The target is MqsR, the motility quorum-sensing regulator from Pseudomonadota, best known as the toxin of the MqsR/MqsA toxin-antitoxin pair. The site takes in its N-terminal strand and loop, the aspartate-bearing helix that follows, and a loop from near the C-terminus.

Target sequence: MEKRSAHYDLDDIKDVVARLGIRAFTRSSIDGGAEMGLASREMIAVVLGVERGMFYKSMTTYQDHKVWQDVYHVPTRAGPAYVKFTLRSSGSVVISFKRL

The binder is an antibody Fv, which starts as: VH: QVQLVQSGAEVKKPGASVKVSCKASGYSLTDDNVHWVRQAPGQGLEWMGRINFILYVIKYAPRLQDRVTMTRDTSTSTVYMELSSLRSEDTAVYYCARTSAYPDKDAKEKFYWGQGTTVTVSS VL: DVVMTQSPLSLPVTLGQPASISCKSSQSLLDDNGDNDLNWFQQRPGQSPRRLIYKASNRASGVPDRFSGSGSGTDFTLKISRVEAEDVGVYYCMQDVQFPYTFGQGTRLEIK

Predicted starting complex, target first:
């Protein structure tokens, strides 16, 4: 399923990232940012700078129609990034961070 | 059918602390913001803060932030509000209230209140 | 803080007649989505508040259609088309556009 409005409160997501730093990121999102040439500190700064106008879509997976994932298209010094937020049981909230 | 059940009335002396609980009955708070609102006798409503239950993100009213602490227990679907250094002007009914933690339009329809907890601060 | 000002503070109404309550904010309540983040609550004597209206004009589930909300920006109105005995209580507007959330002083509705 898809929708054109964010599912998660962006300010609360950013507060989690501010509190947890790189621990708010999944391994795959860290690797994706590293492939763009961004350090962990830079990835955190990119996420803390996300604005509501950068929102692209929200979607669920085939595996779980109750779990929404918010996608943002975010400028970085290394080019635009595809950034995806959801809540994981681990406490991670950034589940994708990769070149758009 | 959706019920928020609060802990019972409290009588406290000035300088003490009070901890009020708010438990969801019949569902989980995982998709909720929980607000705390108080009402002094014969007066209006004052928003104290809110907690995003699952993200554990808390916003406090600046006037109270030095004395109020909100916590949660995910295993019991319970939120707590603790107010320290009590004064007589803290005598009030304390309400918890839930809204959806989701910003989309359909989720914003719901706003449910607990029954209230009377806290009396007297010497 | 956003200051919310209600008028009147006391509203005696004849049963079956319309009632209107004004709420004015010190700054715009428009959010980034273009919605007015203004709520109306009813508190009957001895009871917890309940929400009547959200996003300025949307009736909450189970609220009778005699209640309606209108307005935008800084000026908002709650209307009751025909006051019934169970409408006695205090009515509050509340903004949730920015922290801290703030309430109006309340309007006491009484039957005359």
């Amino acid at each position: 399923m898809e929708k054109r409005s964010a599912h998660y409160d962006l300010d609360d997501i950013k507060d989690v990232v501010a509190r947890l730093g790189i621990r708010a990121f999944t391994r795959s999102s860290i690797d994706g940012g590293a492939e763009m040439g961004l350090a962990s500190r830079e990835m955190i700064a990119v996420v803390l700078g996300v604005e509501r106008g950068m929102f692209y879509k929200s979607m669920t997976t085939y595996q779980d129609h109750k779990v929404w994932q918010d996608v943002y298209h975010v400028p970085t010094r290394a080019g635009p990034a595809y950034v995806k937020f959801t809540l994981r049981s681990s406490g991670s909230v950034v589940i994708s961070f990769k070149r758009l | 059918q959706v019920q928020l059940v609060q802990s019972g009335a409290e009588v406290k002396k000035p300088g003490a602390s009070v901890k009020v609980s708010c438990k969801a009955s019949g569902y989980s708070l995982t998709d909720d913001n929980v607000h705390w609102v108080r009402q002094a006798p014969g007066q209006g409503l004052e928003w104290m803060g809110r907690i995003n239950f699952i993200l554990y993100v808390i916003k406090y009213a600046p006037r109270l932030q030095d004395r109020v602490t909100m916590t949660r227990d995910t295993s019991t679907s319970t939120v707590y509000m603790e107010l320290s250094s009590l004064r007589s002007e803290d005598t009030a009914v304390y309400y918890c209230a839930r809204t959806s933690a989701y910003p989309d339009k359909d989720a914003k329809e719901k706003f449910y209140w607990g029954q209230g907890t009377t806290v009396t601060v007297s010497s | 803080d956003v200051v919310m000002t209600q008028s009147p503070l006391s509203l005696p109404v004849t049963l079956g007649q319309p009632a209107s309550i004004s709420c004015k904010s010190s700054q715009s309540l428009l959010d980034d989505n273009g919605d007015n983040d203004l709520n109306w609550f009813q508190q009957r004597p001895g009871q917890s508040p309940r929400r009547l209206i959200y996003k300025a004009s949307n009736r909450a589930s189970g609220v009778p259609d005699r209640f309606s909300g209108s307005g935008s920006g800084t000026d908002f109105t709650l209307k009751i088309s025909r006051v019934e005995a169970e409408d006695v209580g205090v009515y509050y507007c509340m903004q949730d556009v920015q922290f801290p959330y703030t309430f109006g002083q309340g309007t006491r509705l009484e039957i005359k």

Every structure here is a computer model, and every effect on binding is predicted from those models, with nothing measured. Binder residues carry H: or L: for the heavy or light chain, and target residues have no prefix. Numbering runs sequentially along each chain and follows no antibody scheme.

In the starting model, CDR-H2 lies against the helix and Leu87, CDR-H3 follows the N-terminal stretch, and CDR-L1 reaches Arg52. Each step is compared with the parent sequence, meaning the best design up to that point.

## Step 1: H:Tyr56Asp + H:Tyr102Thr

The computed result for H:Tyr56Asp + H:Tyr102Thr is weaker binding. In the parent, H:Tyr56 in CDR-H2 only grazes Arg19, while H:Tyr102 in CDR-H3 rests against His7 and Tyr8. The variant yields no reliable pose. Two aromatic rings go at once, so neither mutation can be blamed separately, and the parent stays.

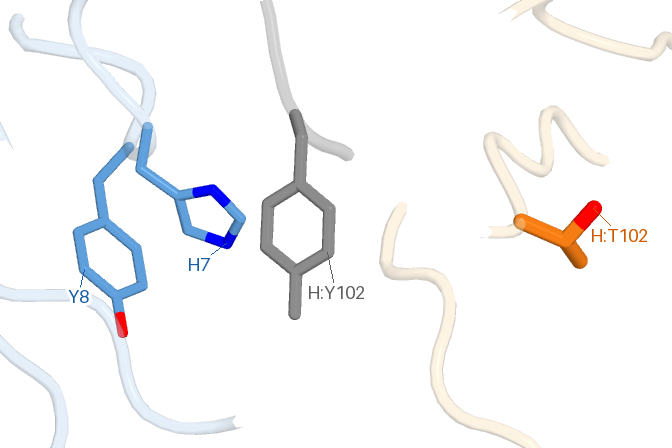
H:Tyr102Thr is overlaid on the parent's pose near His7 and Tyr8, with the old side chain gray, the new one orange and target residues blue. Only one of the repeated predictions is pictured each time, with dashes for its possible hydrogen bonds; the text counts only contacts that most of the models share.

## Step 2: H:Asp104Glu

H:Asp104Glu is predicted to make the Fv bind worse. H:Asp104 in CDR-H3 forms a salt bridge with Lys3 on the N-terminal strand. Glutamate keeps the charge but adds a methylene, and the complex can no longer be placed with confidence. Reach may therefore matter as well as charge. The aspartate is kept.

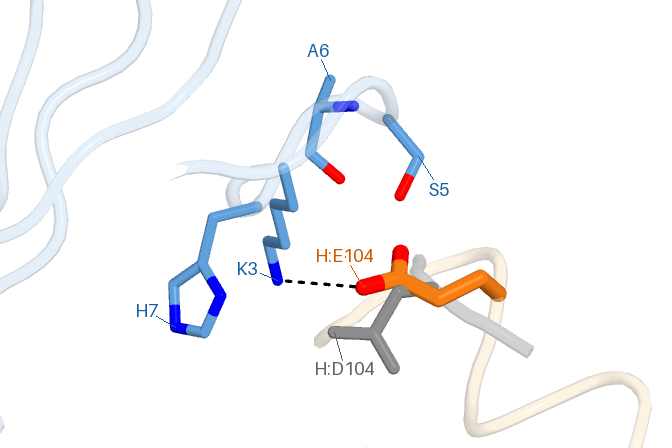
H:Asp104Glu is shown with Lys3, Ser5, Ala6 and His7.

## Step 3: H:Arg50Lys

In the prediction, the H:Arg50Lys variant performs far worse than the parent sequence and is dropped. H:Arg50 in CDR-H2 pairs with Asp12 on the helix. Lysine is also positive, yet gives no trustworthy pose. Its single amine probably cannot reproduce the hydrogen-bonding geometry of arginine's broad, flat guanidinium group.

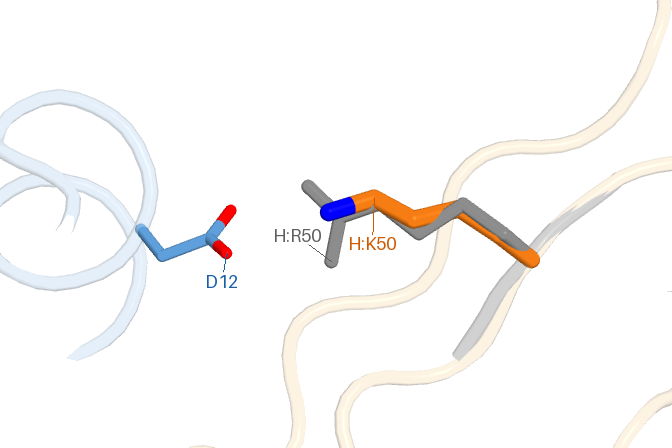
H:Arg50Lys is laid onto the parent's pose beside Asp12.

## Step 4: H:Asp104Ser

With H:Asp104Ser, the binder's modelled grip loosens sharply. Serine is short and neutral, so it cannot keep the salt bridge to Lys3, and the model settles on no clear arrangement. That serine fares worse than glutamate suggests the negative charge is useful here. The parent is unchanged.

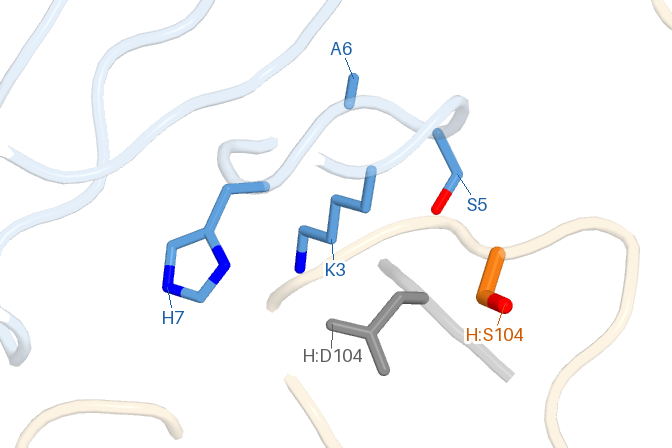
H:Asp104Ser appears alongside Lys3, Ser5, Ala6 and His7.

## Step 5: H:Val57Lys

H:Val57Lys is predicted to be strongly affinity-reducing. H:Val57 in CDR-H2 sits against Asp12 and Asp15. A lysine looks attractive beside those acids, but the variant has no dependable pose. The likely reading is that this spot needs a compact side chain more than another charge, and valine stays.

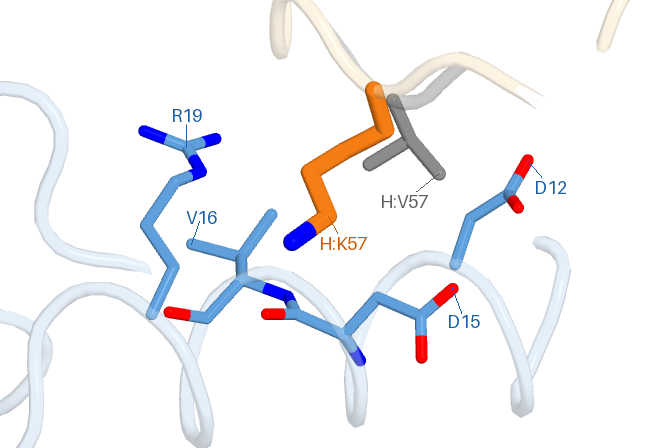
H:Val57Lys is superimposed on the parent's pose by Asp12, Asp15, Val16 and Arg19.

## Step 6: L:Asp32Tyr

The binder bearing L:Asp32Tyr is computed to perform about like the parent sequence. In CDR-L1, L:Asp32 both leans on Arg52 and forms a salt bridge with it. Tyrosine gives up the charge pair and lies against Arg52 and Gly53. Either the added packing compensates or the bridge is worth little. The mutation is not carried forward.

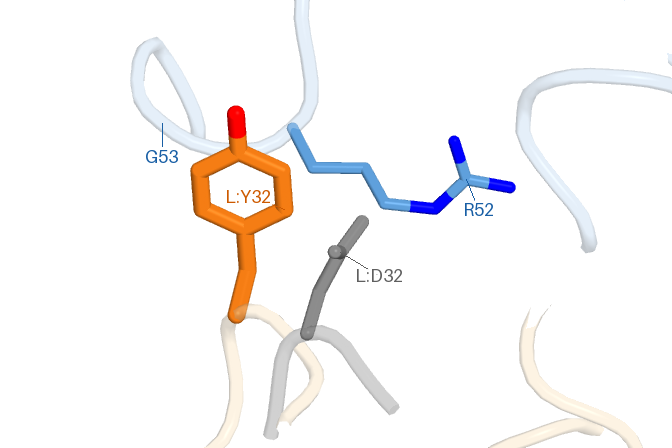
L:Asp32Tyr is shown next to Arg52 and Gly53.

## Step 7: H:Lys59His + L:Asp32Phe

Much weaker binding is computed for H:Lys59His + L:Asp32Phe, so the parent stands. The original residues form salt bridges, H:Lys59 in CDR-H2 with Asp15 and L:Asp32 with Arg52, while the variant's placement is uncertain. Since an aromatic residue is tolerated in step 6, suspicion falls on the shorter, mostly neutral histidine, although this pair does not isolate it.

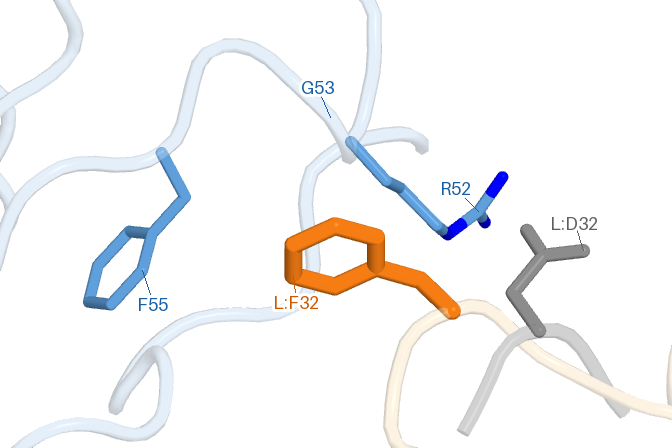
L:Asp32Phe is drawn with Arg52, Gly53 and Phe55.

## Step 8: H:Val57Leu

H:Val57Leu is expected to make the Fv bind far worse. Leucine keeps valine's hydrophobic character against Asp12 and Asp15, but it is longer and branches farther out, and no convincing pose emerges. Together with the lysine result, this points to limited room over the helix. Valine is retained.

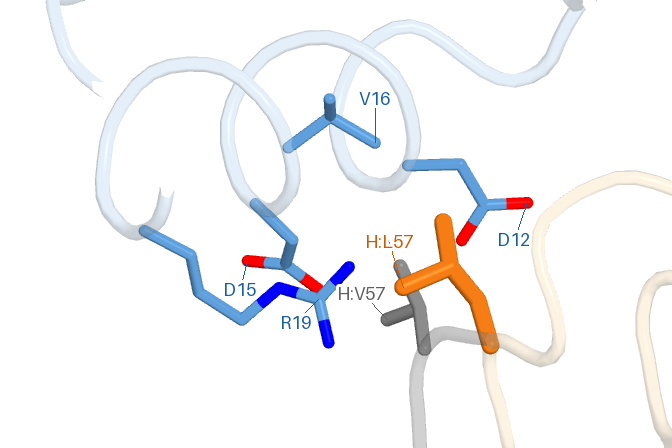
H:Val57Leu is seen with Asp12, Asp15, Val16 and Arg19.

## Step 9: H:Leu55Phe

Against the target, the H:Leu55Phe variant is predicted to do far worse than the parent sequence. H:Leu55 in CDR-H2 nestles among Asp12, Val16 and Leu87, and its backbone hydrogen-bonds to Arg19. With phenylalanine the pose becomes unreliable, plausibly because a rigid ring is too bulky for that space. Leucine stays.

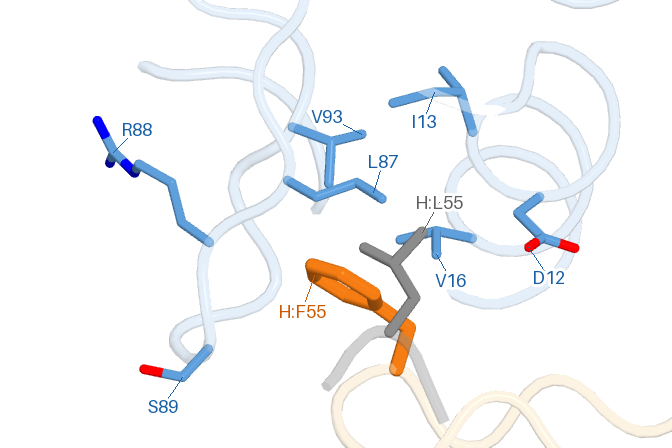
H:Leu55Phe is shown among target residues including Asp12, Ile13, Val16 and Leu87.

## Step 10: H:Lys105Gln + L:Asp32Ser

The binder is altered by H:Lys105Gln + L:Asp32Ser, and its predicted grip tightens. Neither lysine nor glutamine at H:105, in CDR-H3, touches the target consistently, and L:Ser32 gives up the aspartate's contacts with Arg52. The contacts do not explain the gain, and neither mutation can take sole credit. Both enter the parent sequence.

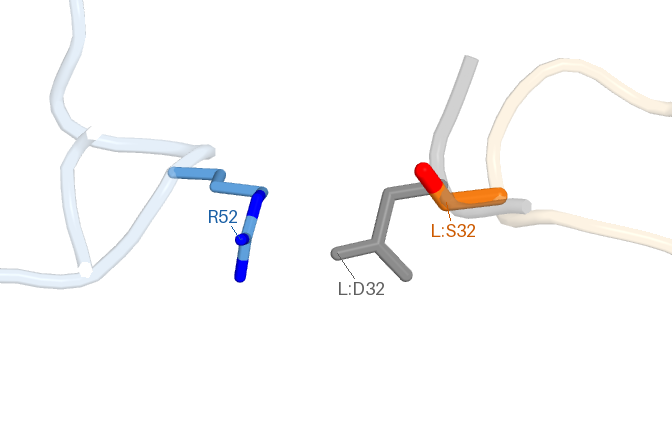
L:Asp32Ser is pictured with Arg52.

## Step 11: H:Ile54Arg

H:Ile54Arg is computed to be strongly affinity-enhancing and is carried forward. H:Ile54 in CDR-H2 simply rests on Leu87. Arginine keeps that packing and adds a hydrogen bond to the Leu87 backbone, a combination suited to its long aliphatic stem and polar tip.

Elsewhere, H:Arg50 gains a salt bridge to Asp9, and the model shows H:Leu55 against Val16 and H:Asp104 against Ala6. Some of the benefit may thus come from the whole interface seating better.

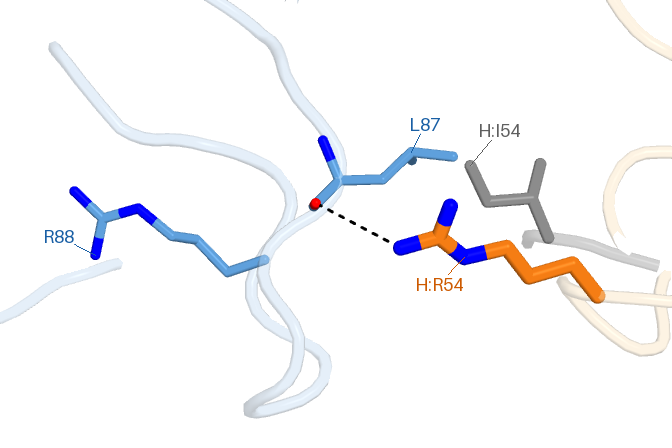
H:Ile54Arg is shown beside Leu87 and Arg88.

## Step 12: H:Arg50Asn

The binder bearing H:Arg50Asn falls far short of the parent sequence in predicted binding. Arginine bridges to Asp9 and Asp12, whereas the short, neutral asparagine makes no lasting target contact. The backbone hydrogen bond from H:Tyr56 to Arg19 also goes. H:Lys59 picks up a salt bridge with Asp12, apparently a poor substitute, and the arginine is kept.

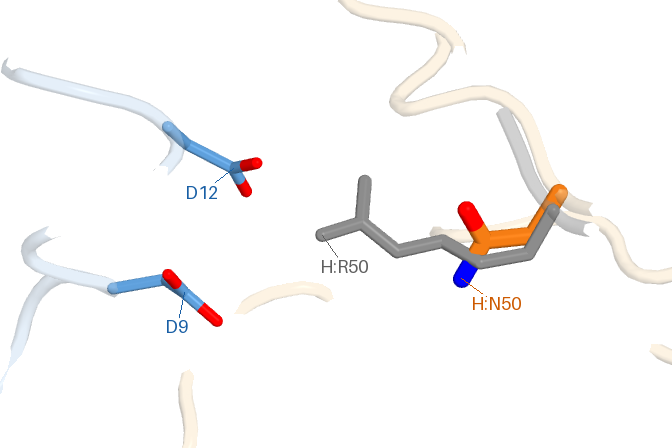
H:Arg50Asn is drawn with Asp9 and Asp12.

## Step 13: H:Arg50Tyr + H:Arg54Leu

For H:Arg50Tyr + H:Arg54Leu, the calculation gives much weaker binding. Tyrosine cannot form the salt bridges to Asp9 and Asp12, and a leucine side chain cannot hydrogen-bond to the Leu87 backbone. No credible pose results. Either loss could contribute, and both arginines remain in the parent.

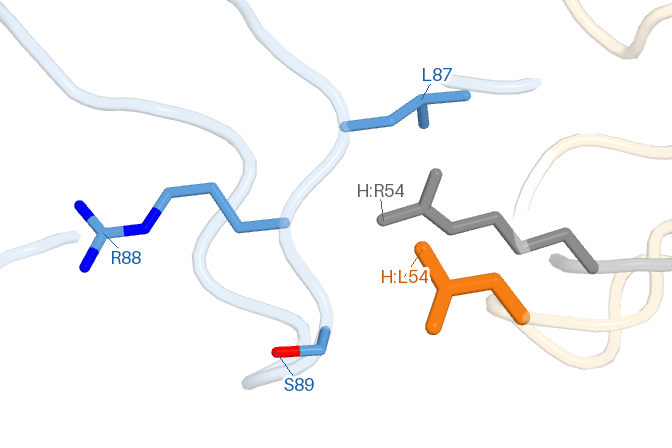
H:Arg54Leu appears with Leu87, Arg88 and Ser89.

## Step 14: H:Tyr102Thr

H:Tyr102Thr is predicted to make the Fv bind better, and it joins the parent sequence. Tyrosine lies against His7 and Tyr8. Threonine lets go of Tyr8, stays on His7 and hydrogen-bonds to its backbone, probably helped by a hydroxyl that sits close to the binder's own main chain.

The surroundings shift too. H:Asp31 in CDR-H1 now touches and hydrogen-bonds to His7, and H:Leu55 trades Val16 for Ile13. The H:Arg50 bridge to Asp9 and the H:Arg54 hydrogen bond to Leu87 are lost. Looking back, H:Tyr56Asp becomes the likelier culprit in step 1, though the parent has also changed since then.

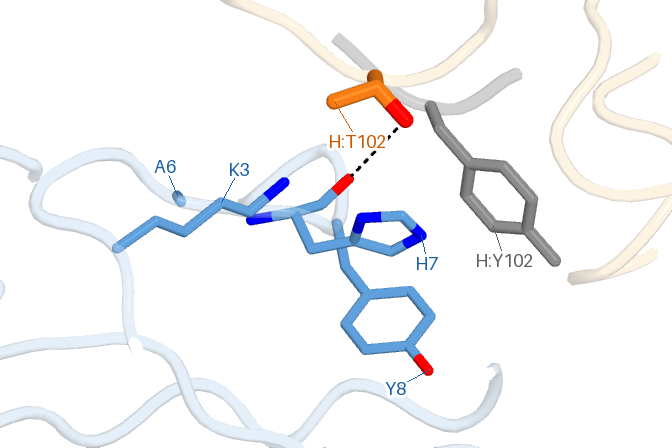
H:Tyr102Thr is shown with Lys3, Ala6, His7 and Tyr8.

## Step 15: H:Pro103Val

As modelled, the H:Pro103Val variant performs far worse than the parent sequence and is set aside. H:Pro103 in CDR-H3 sits on Tyr8 and Asp9, while valine touches only Ala6. H:Thr102 loses its hydrogen bond to His7, and H:Asp104 exchanges packing on Ser5 for a salt bridge with Lys3. Proline's ring probably holds the loop in a shape that positions its neighbours.

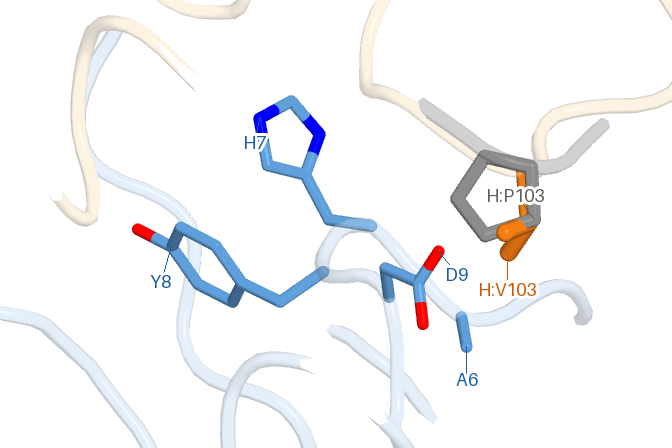
H:Pro103Val is seen alongside Ala6, His7, Tyr8 and Asp9.

## Step 16: H:Asn52Gly

Introducing H:Asn52Gly greatly loosens the predicted grip. H:Asn52 in CDR-H2 hydrogen-bonds to Asp12, the same acid that H:Arg50 engages. Glycine removes the amide side chain and may also make the loop floppier, and the variant has no well-defined pose. Asparagine stays.

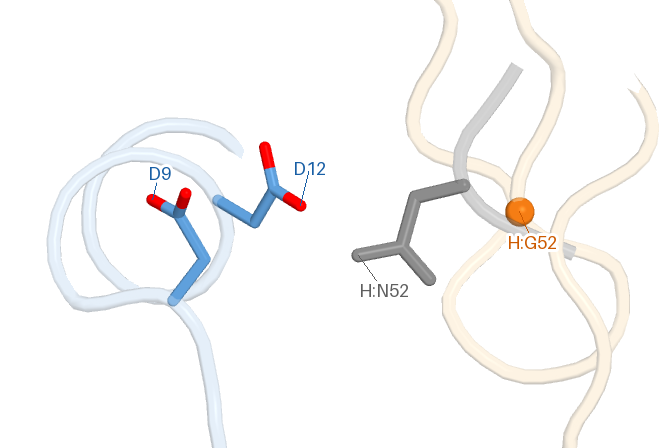
H:Asn52Gly is pictured near Asp9 and Asp12.

## Step 17: H:Pro103Leu

H:Pro103Leu is predicted to be affinity-reducing. Leucine keeps proline's contacts with Tyr8 and Asp9, extends to Ala6 and His7, and makes a backbone-to-backbone hydrogen bond with His7. H:Arg54 regains its hydrogen bond to Leu87, while H:Leu55 moves from Ile13 to Val16 and bonds to Arg19 through its backbone. However, H:Asp31 loses its hold on His7.

The contacts alone do not clearly explain the drop. As with valine, losing proline's rigidity may be the cost, and the parent is kept.

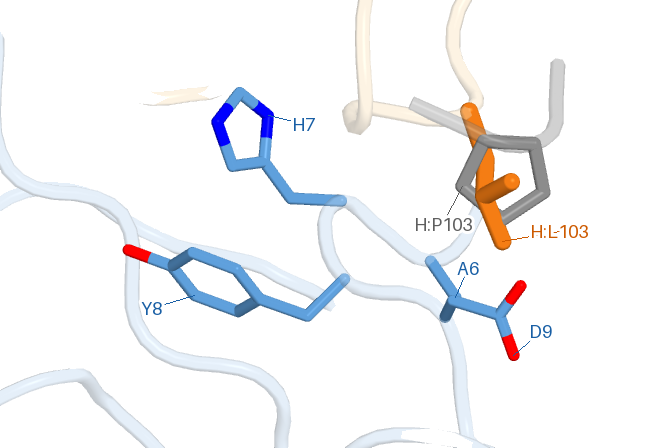
H:Pro103Leu is shown with Ala6, His7, Tyr8 and Asp9.

## The best design and what the predictions favor

The top-ranked variant comes from step 14 and carries H:Ile54Arg + H:Tyr102Thr + H:Lys105Gln + L:Asp32Ser. It is predicted to bind far better than the start, and its interface is modelled with confidence.

Final sequence: VH: QVQLVQSGAEVKKPGASVKVSCKASGYSLTDDNVHWVRQAPGQGLEWMGRINFRLYVIKYAPRLQDRVTMTRDTSTSTVYMELSSLRSEDTAVYYCARTSATPDQDAKEKFYWGQGTTVTVSS VL: DVVMTQSPLSLPVTLGQPASISCKSSQSLLDSNGDNDLNWFQQRPGQSPRRLIYKASNRASGVPDRFSGSGSGTDFTLKISRVEAEDVGVYYCMQDVQFPYTFGQGTRLEIK

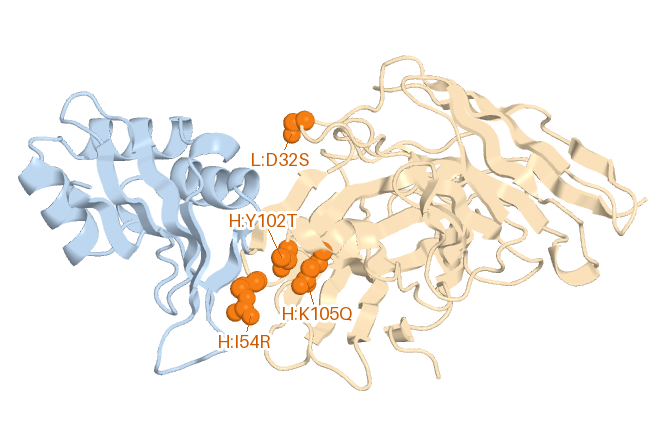
The whole final complex is shown with the target pale blue, the binder pale orange and the side chains that differ from the start as orange spheres.

On the acidic helix, the predictions favor precisely fitted polar partners from CDR-H2: arginine at H:50 and asparagine at H:52 for Asp12, and probably lysine at H:59 for Asp15. Between them belong modest aliphatic side chains, leucine at H:55 and valine at H:57. Beside Leu87, arginine is preferred to isoleucine at H:54, even though its hydrogen bond does not persist in the final model.

Along the N-terminal stretch, they favor a small hydroxyl side chain at H:102 for the His7 backbone, with H:Asp31 also engaging His7. Proline is preferred at H:103, and aspartate at H:104, where it meets Lys3 or Ser5 depending on the design. The light chain's salt bridge to Arg52 appears dispensable.

The models argue against enlarging H:Leu55 or H:Val57, replacing H:Pro103, or removing the partners of Asp12. Even swaps that preserve charge, lysine at H:50 or glutamate at H:104, lower predicted binding, so this site seems to need the shape of a side chain matched as carefully as its charge.